# Nanobody edits against a DUF3870 domain-containing protein

The target, a DUF3870 domain-containing protein: MSDVRTVLVSGYSAAPKGTSMFEEFKHAGVVLEIDPATNVIVAVDATFVTQLARSFYSRLIVGYDVSNGMAPLERLISTAVHTPSREALIVATRAAVQRYFQIRDNRG

The starting nanobody, numbered sequentially along its chain: QVQLQESGGGLVQPGGSLRLSCAASGFTFNVLAMSWVRQAPGEGREWVSSINVIDGIAYYADSVKGRFTIARDNVKNTLYLLMDSLKSDDTAVYYCARTYNNGRWTTSWGQGTQVTVSS

The predicted pose of the binder on its target:
């Protein structure tokens, strides 16, 4: 049975030195669960050391339709997230979305 | 209630130009961006371009950069996509989209306008 409705993708970038993310993970990693019928992010997890930061990031980006491009999402992240790892997280998120469209387009 | 209506599509030869328009009504102040998104027959939706509603900064997909220009007329509440140097790969239905976040992401879509590039 092919009941799986969502796709899991990941993206990575280097975590900035001198952050807890670097000391714990070395990388900024983002994993997205996306519904291919709608292109909507339904879940996210990432290399946050704290649960508060992880929960906040999830609330910020879950529900976004990635077929609208990354600029609206990246702008909201930039205005709402004020941590040293912000740019690494944006790059990792963008990479995950790029991977999603690569997989979708190759199935053509 | 917000409504988006696209126009300006049509049949054009390779190398040609078109200007798409998207009239918006029921506009609100919490809009983050307006976008053009296209869908070719049998394919998924593909982002083309976005413009931030407040500062006017424009963004483009690599496939259209240098050939397409997004612009917004705040007085007429109209979004434009100026398409130059059109290729057969640009053939698609083009949708106008309006994206905002008021605690949750919401996107409003128009009905689309067909662009066909063929010899």
């Amino acid at each position: 049975m092919s009941d799986v409705r969502t796709v899991l993708v990941s993206g990575y970038s280097a975590a900035p030195k001198g952050t807890s993310m670097f000391e714990e993970f070395k990388h900024a990693g983002v994993v997205l669960e996306i519904d291919p019928a709608t292109n909507v992010i339904v879940a996210v997890d990432a290399t946050f050391v704290t649960q508060l930061a992880r929960s906040f990031y999830s609330r910020l980006i879950v529900g976004y339709d990635v077929s609208n491009g990354m600029a609206p999402l990246e702008r909201l992240i930039s205005t709402a997230v004020h941590t040293p790892s912000r740019e690494a997280l944006i790059v990792a998120t963008r990479a995950a979305v790029q991977r999603y469209f690569q997989i979708r387009d190759n199935r053509g | 209630q917000v409504q988006l209506q696209e126009s300006g599509g049509g049949l054009v030869q390779p190398g040609g130009s078109l200007r798409l328009s998207c009239a918006a009504s029921g506009f609100t102040f919490n809009v983050l961006a307006m976008s053009w998104v296209r869908q070719a027959p049998g394919e998924g939706r593909e982002w083309v371009s976005s413009i931030n509603v407040i500062d006017g900064i424009a963004y483009y997909a690599d496939s259209v950069k240098g050939r397409f220009t997004i612009a917004r007329d705040n007085v007429k509440n109209t979004l434009y996509l100026l398409m130059d140097s059109l290729k057969s790969d640009d053939t698609a239905v083009y949708y106008c989209a309006r994206t905002y976040n008021n605690g949750r992401w919401t996107t409003s879509w128009g009905q689309g306008t067909q662009v066909t590039v063929s010899s």

The structures and binding effects described here, however plausible, are computed rather than measured.

## The CDR2 and CDR3 contacts

Q: The binder's Ser50, in CDR2, hydrogen-bonds to the backbone of target Asn68, a loop residue. What does Ser50Phe do?

A: Predicted affinity decreases sharply, and no reliable binding pose emerges. Phenylalanine has no hydroxyl, and its ring is probably too large for this spot.

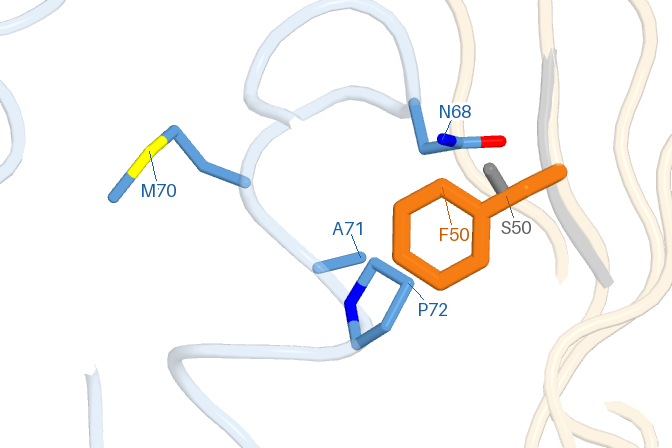
Ser50Phe overlaid on the earlier pose, with the old side chain gray, the new one orange, and target residues including Asn68 and Pro72 blue. Here and below, any dashes link polar atoms that lie close in one sampled model; the discussion ignores those that don't recur across predictions.

Q: Trp105, in CDR3, hydrogen-bonds to the backbone of target Leu60 and lies against target Gly63, Tyr64, Pro72, Leu73 and Leu76. How does Trp105Tyr fare?

A: The modelled interaction gets much weaker, leaving the binder's placement uncertain. Tyrosine is also aromatic, but likely cannot match both the indole's breadth and its hydrogen-bond geometry.

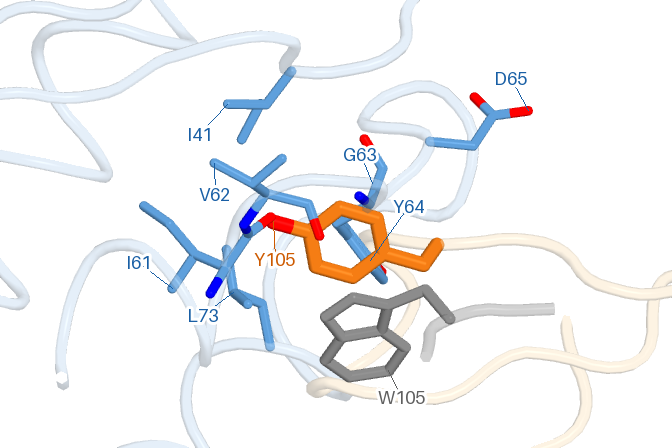
Trp105Tyr overlaid on the earlier pose, near target Gly63, Tyr64 and Leu73.

Q: Asn52, in CDR2, rests against Arg75 on a target helix. What follows from Asn52Tyr?

A: The edit is predicted to destabilize the complex severely. No dependable pose results, perhaps because the long, rigid ring crowds the helix.

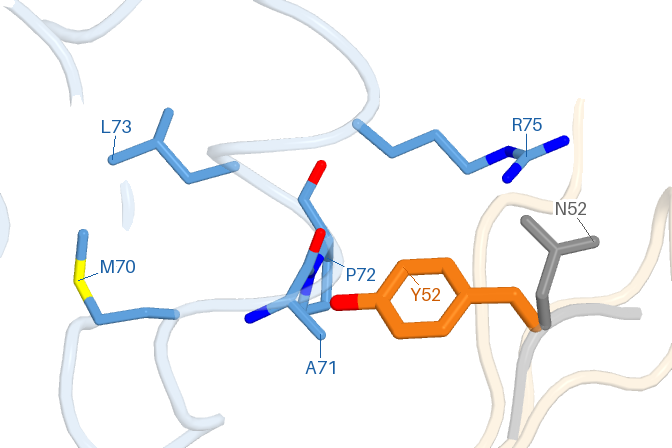
Asn52Tyr overlaid on the earlier pose, near target Pro72 and Arg75.

Q: Ile57, in CDR2, has no lasting contact with the target. What does Ile57Val do?

A: Predicted affinity is essentially unchanged. Valine makes no consistent contact either, so the lost carbon probably matters little. The starting design remains the running best.

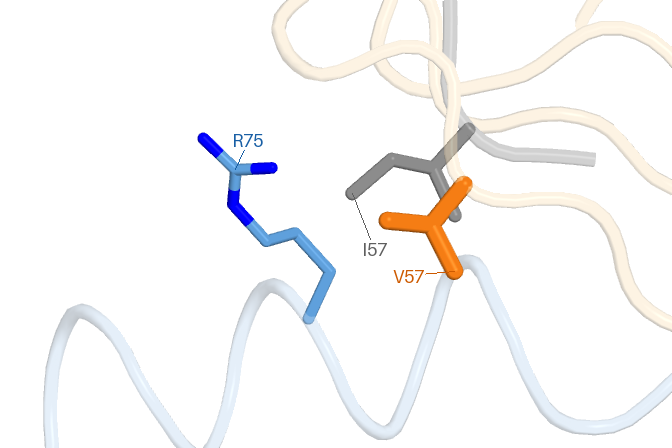
Ile57Val, shown with target Arg75.

Q: Thr99, in CDR3, touches target Pro72. How does Thr99Glu fare?

A: It is predicted to diminish binding greatly, and the complex cannot be modelled with confidence. A likely cost is burying a negative charge beside a nonpolar proline ring.

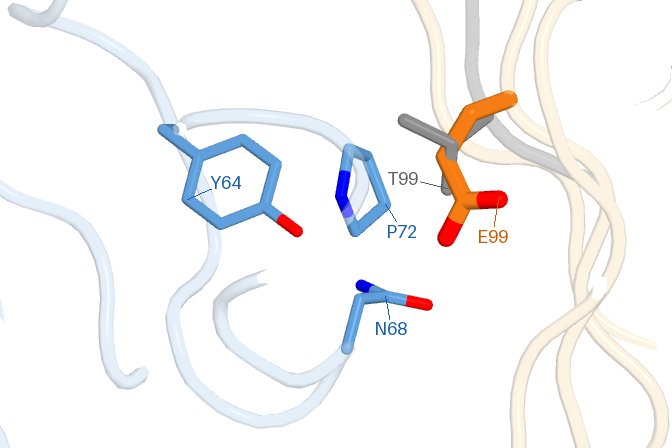
Thr99Glu overlaid on the earlier pose, near target Tyr64, Asn68 and Pro72.

Q: Thr107, in CDR3, hydrogen-bonds to target Asn68. What happens with Thr107Pro?

A: Predicted affinity decreases steeply, with no trustworthy pose. Proline has neither a hydroxyl nor a backbone NH, so it may both remove the bond and distort the loop.

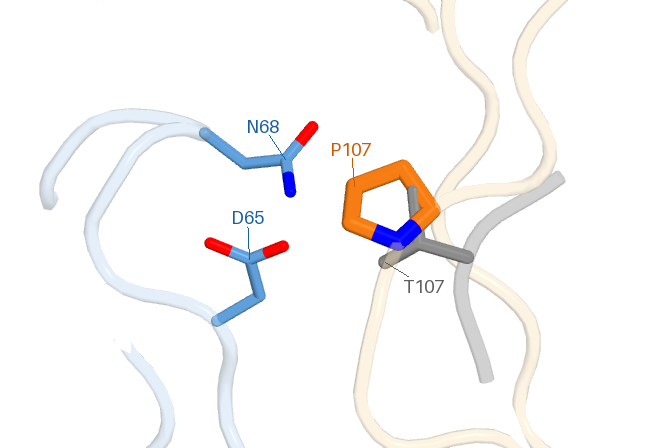
Thr107Pro overlaid on the earlier pose, near target Asp65 and Asn68.

Q: The binder's Thr99 still sits against target Pro72. What does Thr99Val do?

A: The modelled interaction gets stronger, and this variant becomes the running best. Val99 lies against target Asn68. Valine keeps threonine's branched shape but trades the hydroxyl for a methyl. Together with the glutamate result, this suggests a sheltered site that prefers a compact nonpolar group.

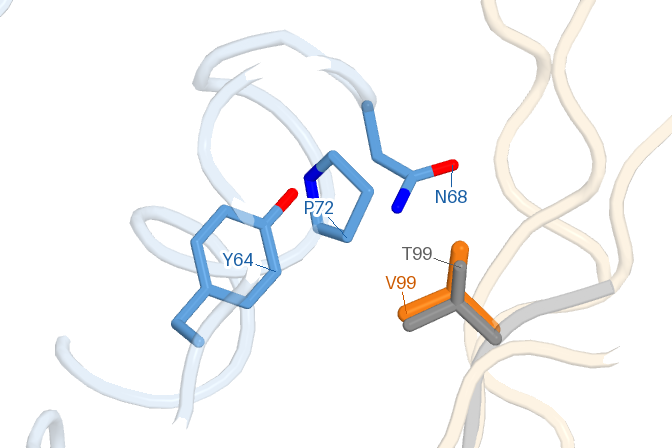
Thr99Val, shown with target Tyr64, Asn68 and Pro72.

## Around the target's Asn68 loop and the adjoining helix

Q: With Val99 in place, what does Ser50His do, replacing the serine that bonds to the backbone of target Asn68?

A: It is predicted to destabilize the complex markedly. His50 meets target Ala71 and Pro72 but lacks the hydrogen bond, and binder Asp55 loses its salt bridge to target Arg75. The larger side chain may push CDR2 out of position.

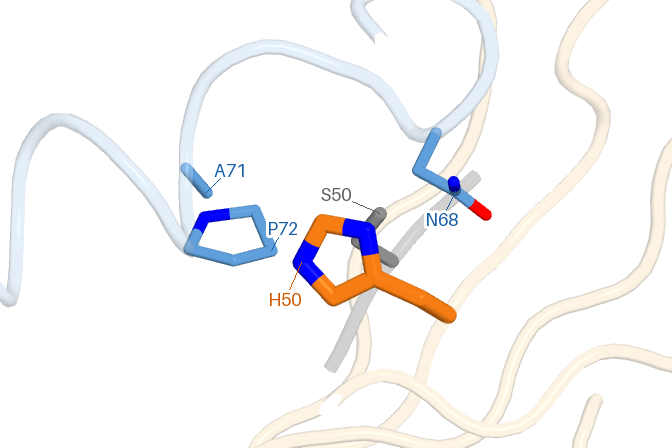
Ser50His, shown with target Asn68, Ala71 and Pro72.

Q: Asn101, in CDR3, touches Leu76 on the target helix. How does Asn101Phe fare?

A: Predicted affinity increases, and the edit is carried forward. Phe101 touches the same leucine, and a hydrophobic ring plausibly suits that neighbor better than a polar amide does.

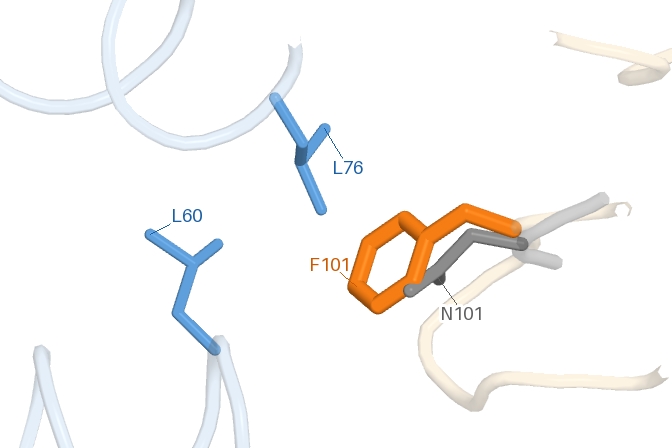
Asn101Phe, shown with target Leu60 and Leu76.

Q: Ala97, at the base of CDR3, only grazes target Asn68. What follows from Ala97Gln?

A: The modelled interaction gets far weaker, and no convincing pose is found. Glutamine could in principle hydrogen-bond to asparagine, but there is probably too little room for it here.

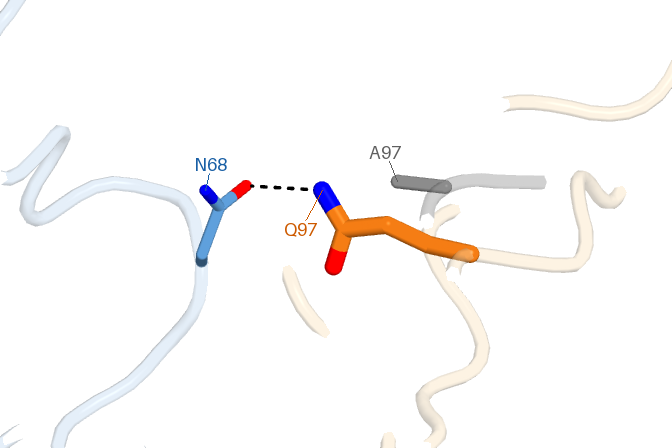
Ala97Gln, shown with target Asn68.

Q: In the running best, binder Asn52 just brushes target Arg75. What does Asn52Val do?

A: The edit is predicted to boost binding and joins the running best. Val52 nestles against target Pro72 and Arg75, apparently fitting where tyrosine could not. Binder Leu32 now reaches target Pro72 and Leu76, and binder Ser35 hydrogen-bonds to target Asn68. Meanwhile Phe101 loses contact with target Leu76, and Trp105 with target Tyr64 and Leu73, so the gain may reflect a wider shift in how the binder sits.

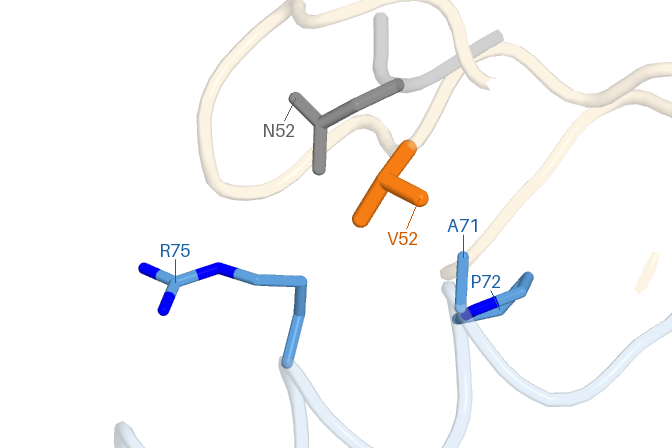
Asn52Val, shown with target Ala71, Pro72 and Arg75.

Q: Ser35, in CDR1, now hydrogen-bonds to target Asn68. What happens with Ser35Asp?

A: Predicted affinity decreases greatly, and the binder has no reliable placement. Aspartate can accept hydrogen bonds, but it is larger than serine and its charge is probably costly to bury.

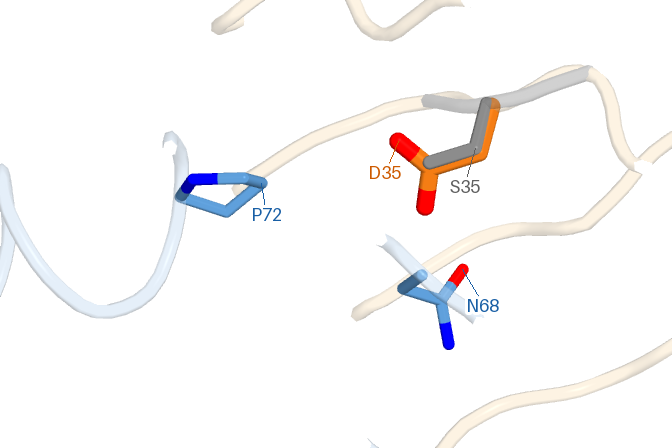
Ser35Asp overlaid on the earlier pose, near target Asn68 and Pro72.

Q: Binder Ser50 now touches target Pro72 as well as bonding to the backbone of target Asn68. How does Ser50His fare in this round?

A: Again it is predicted to diminish binding sharply. This time His50 keeps the hydrogen bond and contacts target Gly69, Ala71 and Pro72. Binder Phe101 and Trp105 regain their lost contacts, but Leu32 and Val52 part from target Pro72, and Ile54 from target Thr79. Since the bond survives, bulk is the likelier common cause of the position 50 results.

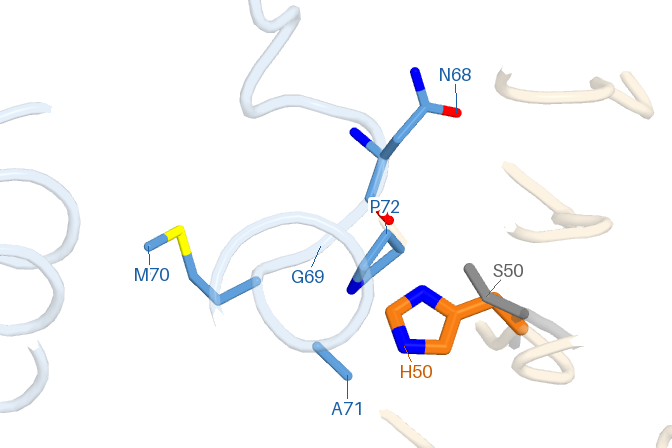
Ser50His, shown with target Asn68, Gly69, Ala71 and Pro72.

## CDR1 opposite target Pro72

Q: Ala33, in CDR1, rests on target Pro72. What does Ala33Ile do?

A: The modelled interaction stays about as strong, so the running best keeps alanine. Ile33 reaches target Tyr64, Pro72 and Leu76, and binder Tyr59 and Trp105 add contacts, while binder Leu32, Ile54 and Val99 give some up. The gains and losses may cancel.

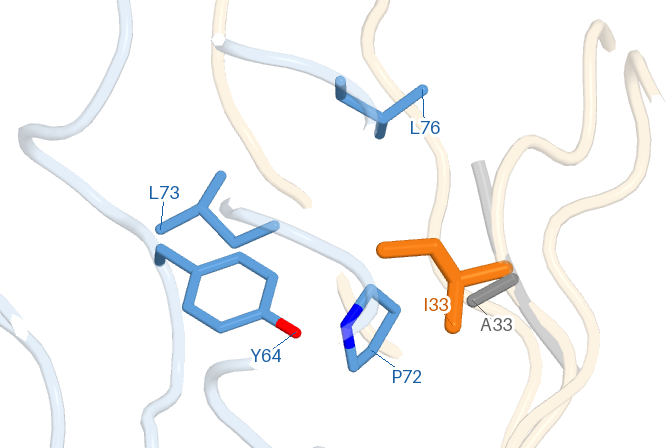
Ala33Ile, shown with target Tyr64, Pro72 and Leu76.

Q: Next door in CDR1, Leu32 lies against target Pro72 and Leu76. What follows from Leu32Glu?

A: Predicted affinity holds roughly level, and the edit is not kept. Glu32 makes no persistent target contact and may point into water. Binder Phe101 picks up target Leu60 and Leu76, and Val99 trades target Tyr64 for Pro72, perhaps offsetting contacts lost at binder positions 32, 52 and 54.

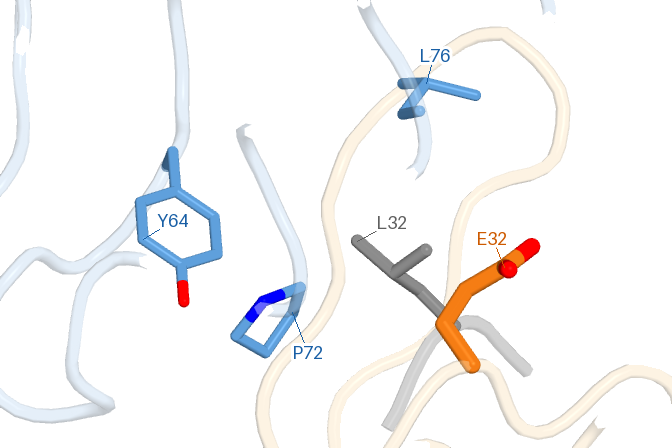
Leu32Glu, shown with target Tyr64, Pro72 and Leu76.

Q: The methyl of binder Ala33 still meets target Pro72. How does Ala33Lys fare?

A: It is predicted to destabilize the complex badly, leaving no credible pose. Lysine's length and charge probably both conflict with this largely nonpolar patch.

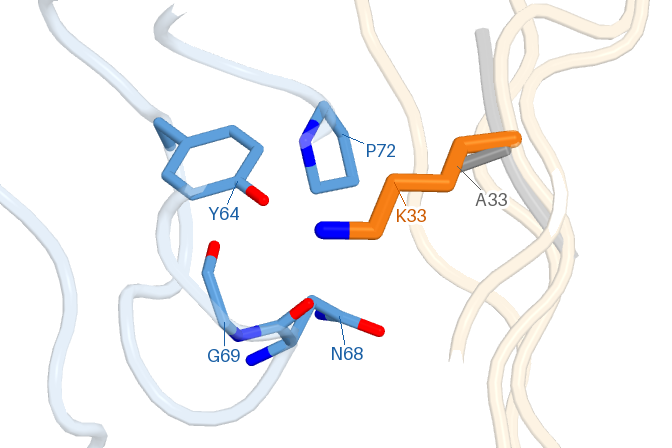
Ala33Lys overlaid on the earlier pose, near target Tyr64, Asn68 and Pro72.

Q: At the same contact with target Pro72, what does Ala33Phe do?

A: The modelled interaction gets much weaker. Phe33 touches target Tyr64, Asn68 and Pro72, and Trp105 recovers target Tyr64 and Leu73. However, binder Leu32 leaves the helix and Ser35 loses its bond to target Asn68. The site seems to accommodate isoleucine, while a rigid ring displaces its neighbors.

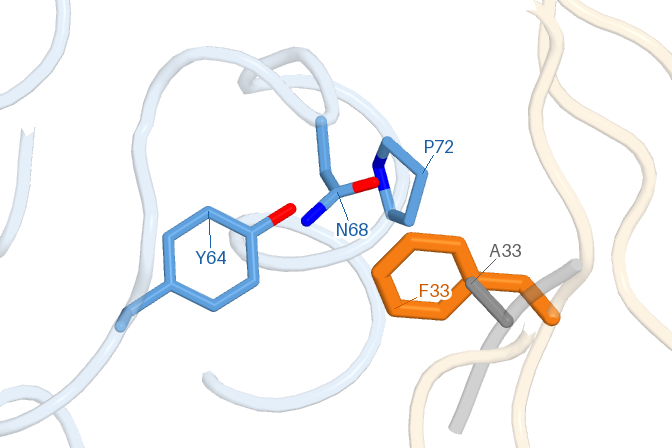
Ala33Phe, shown with target Tyr64, Asn68 and Pro72.

## The whole interface

The best design overall carries Asn52Val, Thr99Val and Asn101Phe: QVQLQESGGGLVQPGGSLRLSCAASGFTFNVLAMSWVRQAPGEGREWVSSIVVIDGIAYYADSVKGRFTIARDNVKNTLYLLMDSLKSDDTAVYYCARVYFNGRWTTSWGQGTQVTVSS

Its predicted affinity is far higher than the starting design's, and its interface is modelled with moderate confidence.

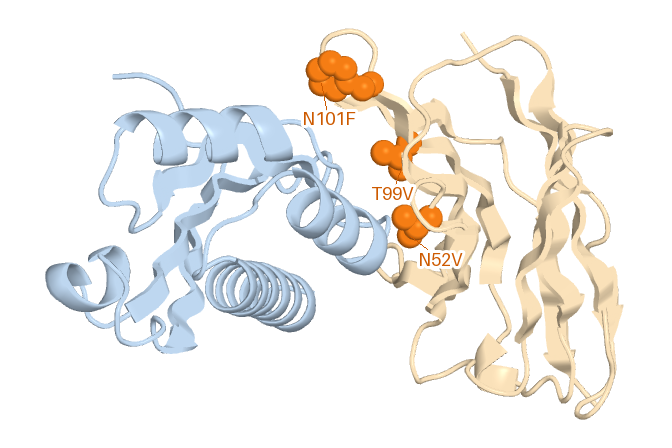
The final complex, with the target pale blue, the binder pale orange, and the side chains changed by Asn52Val, Thr99Val and Asn101Phe as orange spheres.

The predictions favor a binder that surrounds target Asn68 with hydrogen bonds, here from Ser35, Ser50, Thr107 and framework Trp47. They also favor keeping Trp105, which bonds to the backbone of target Leu60. The salt bridge from binder Asp55 to target Arg75 and the backbone bond from binder Arg45 to target Arg104 add to the modelled interface, though no round tests them directly.

Around these polar contacts, the preferred side chains are nonpolar: compact valines at binder positions 52 and 99, and phenylalanine at 101, although the final contacts do not explain that ring's benefit. Position 33 accepts alanine or isoleucine, while 32 tolerates glutamate and 57 valine.

The predictions disfavor rings at binder positions 33, 50 and 52, charge at 33, 35 and 99, glutamine at 97, tyrosine at 105 and proline at 107. Near target Asn68 and Pro72, a side chain that touches more of the target can still lower predicted affinity, probably by unseating the residues around it.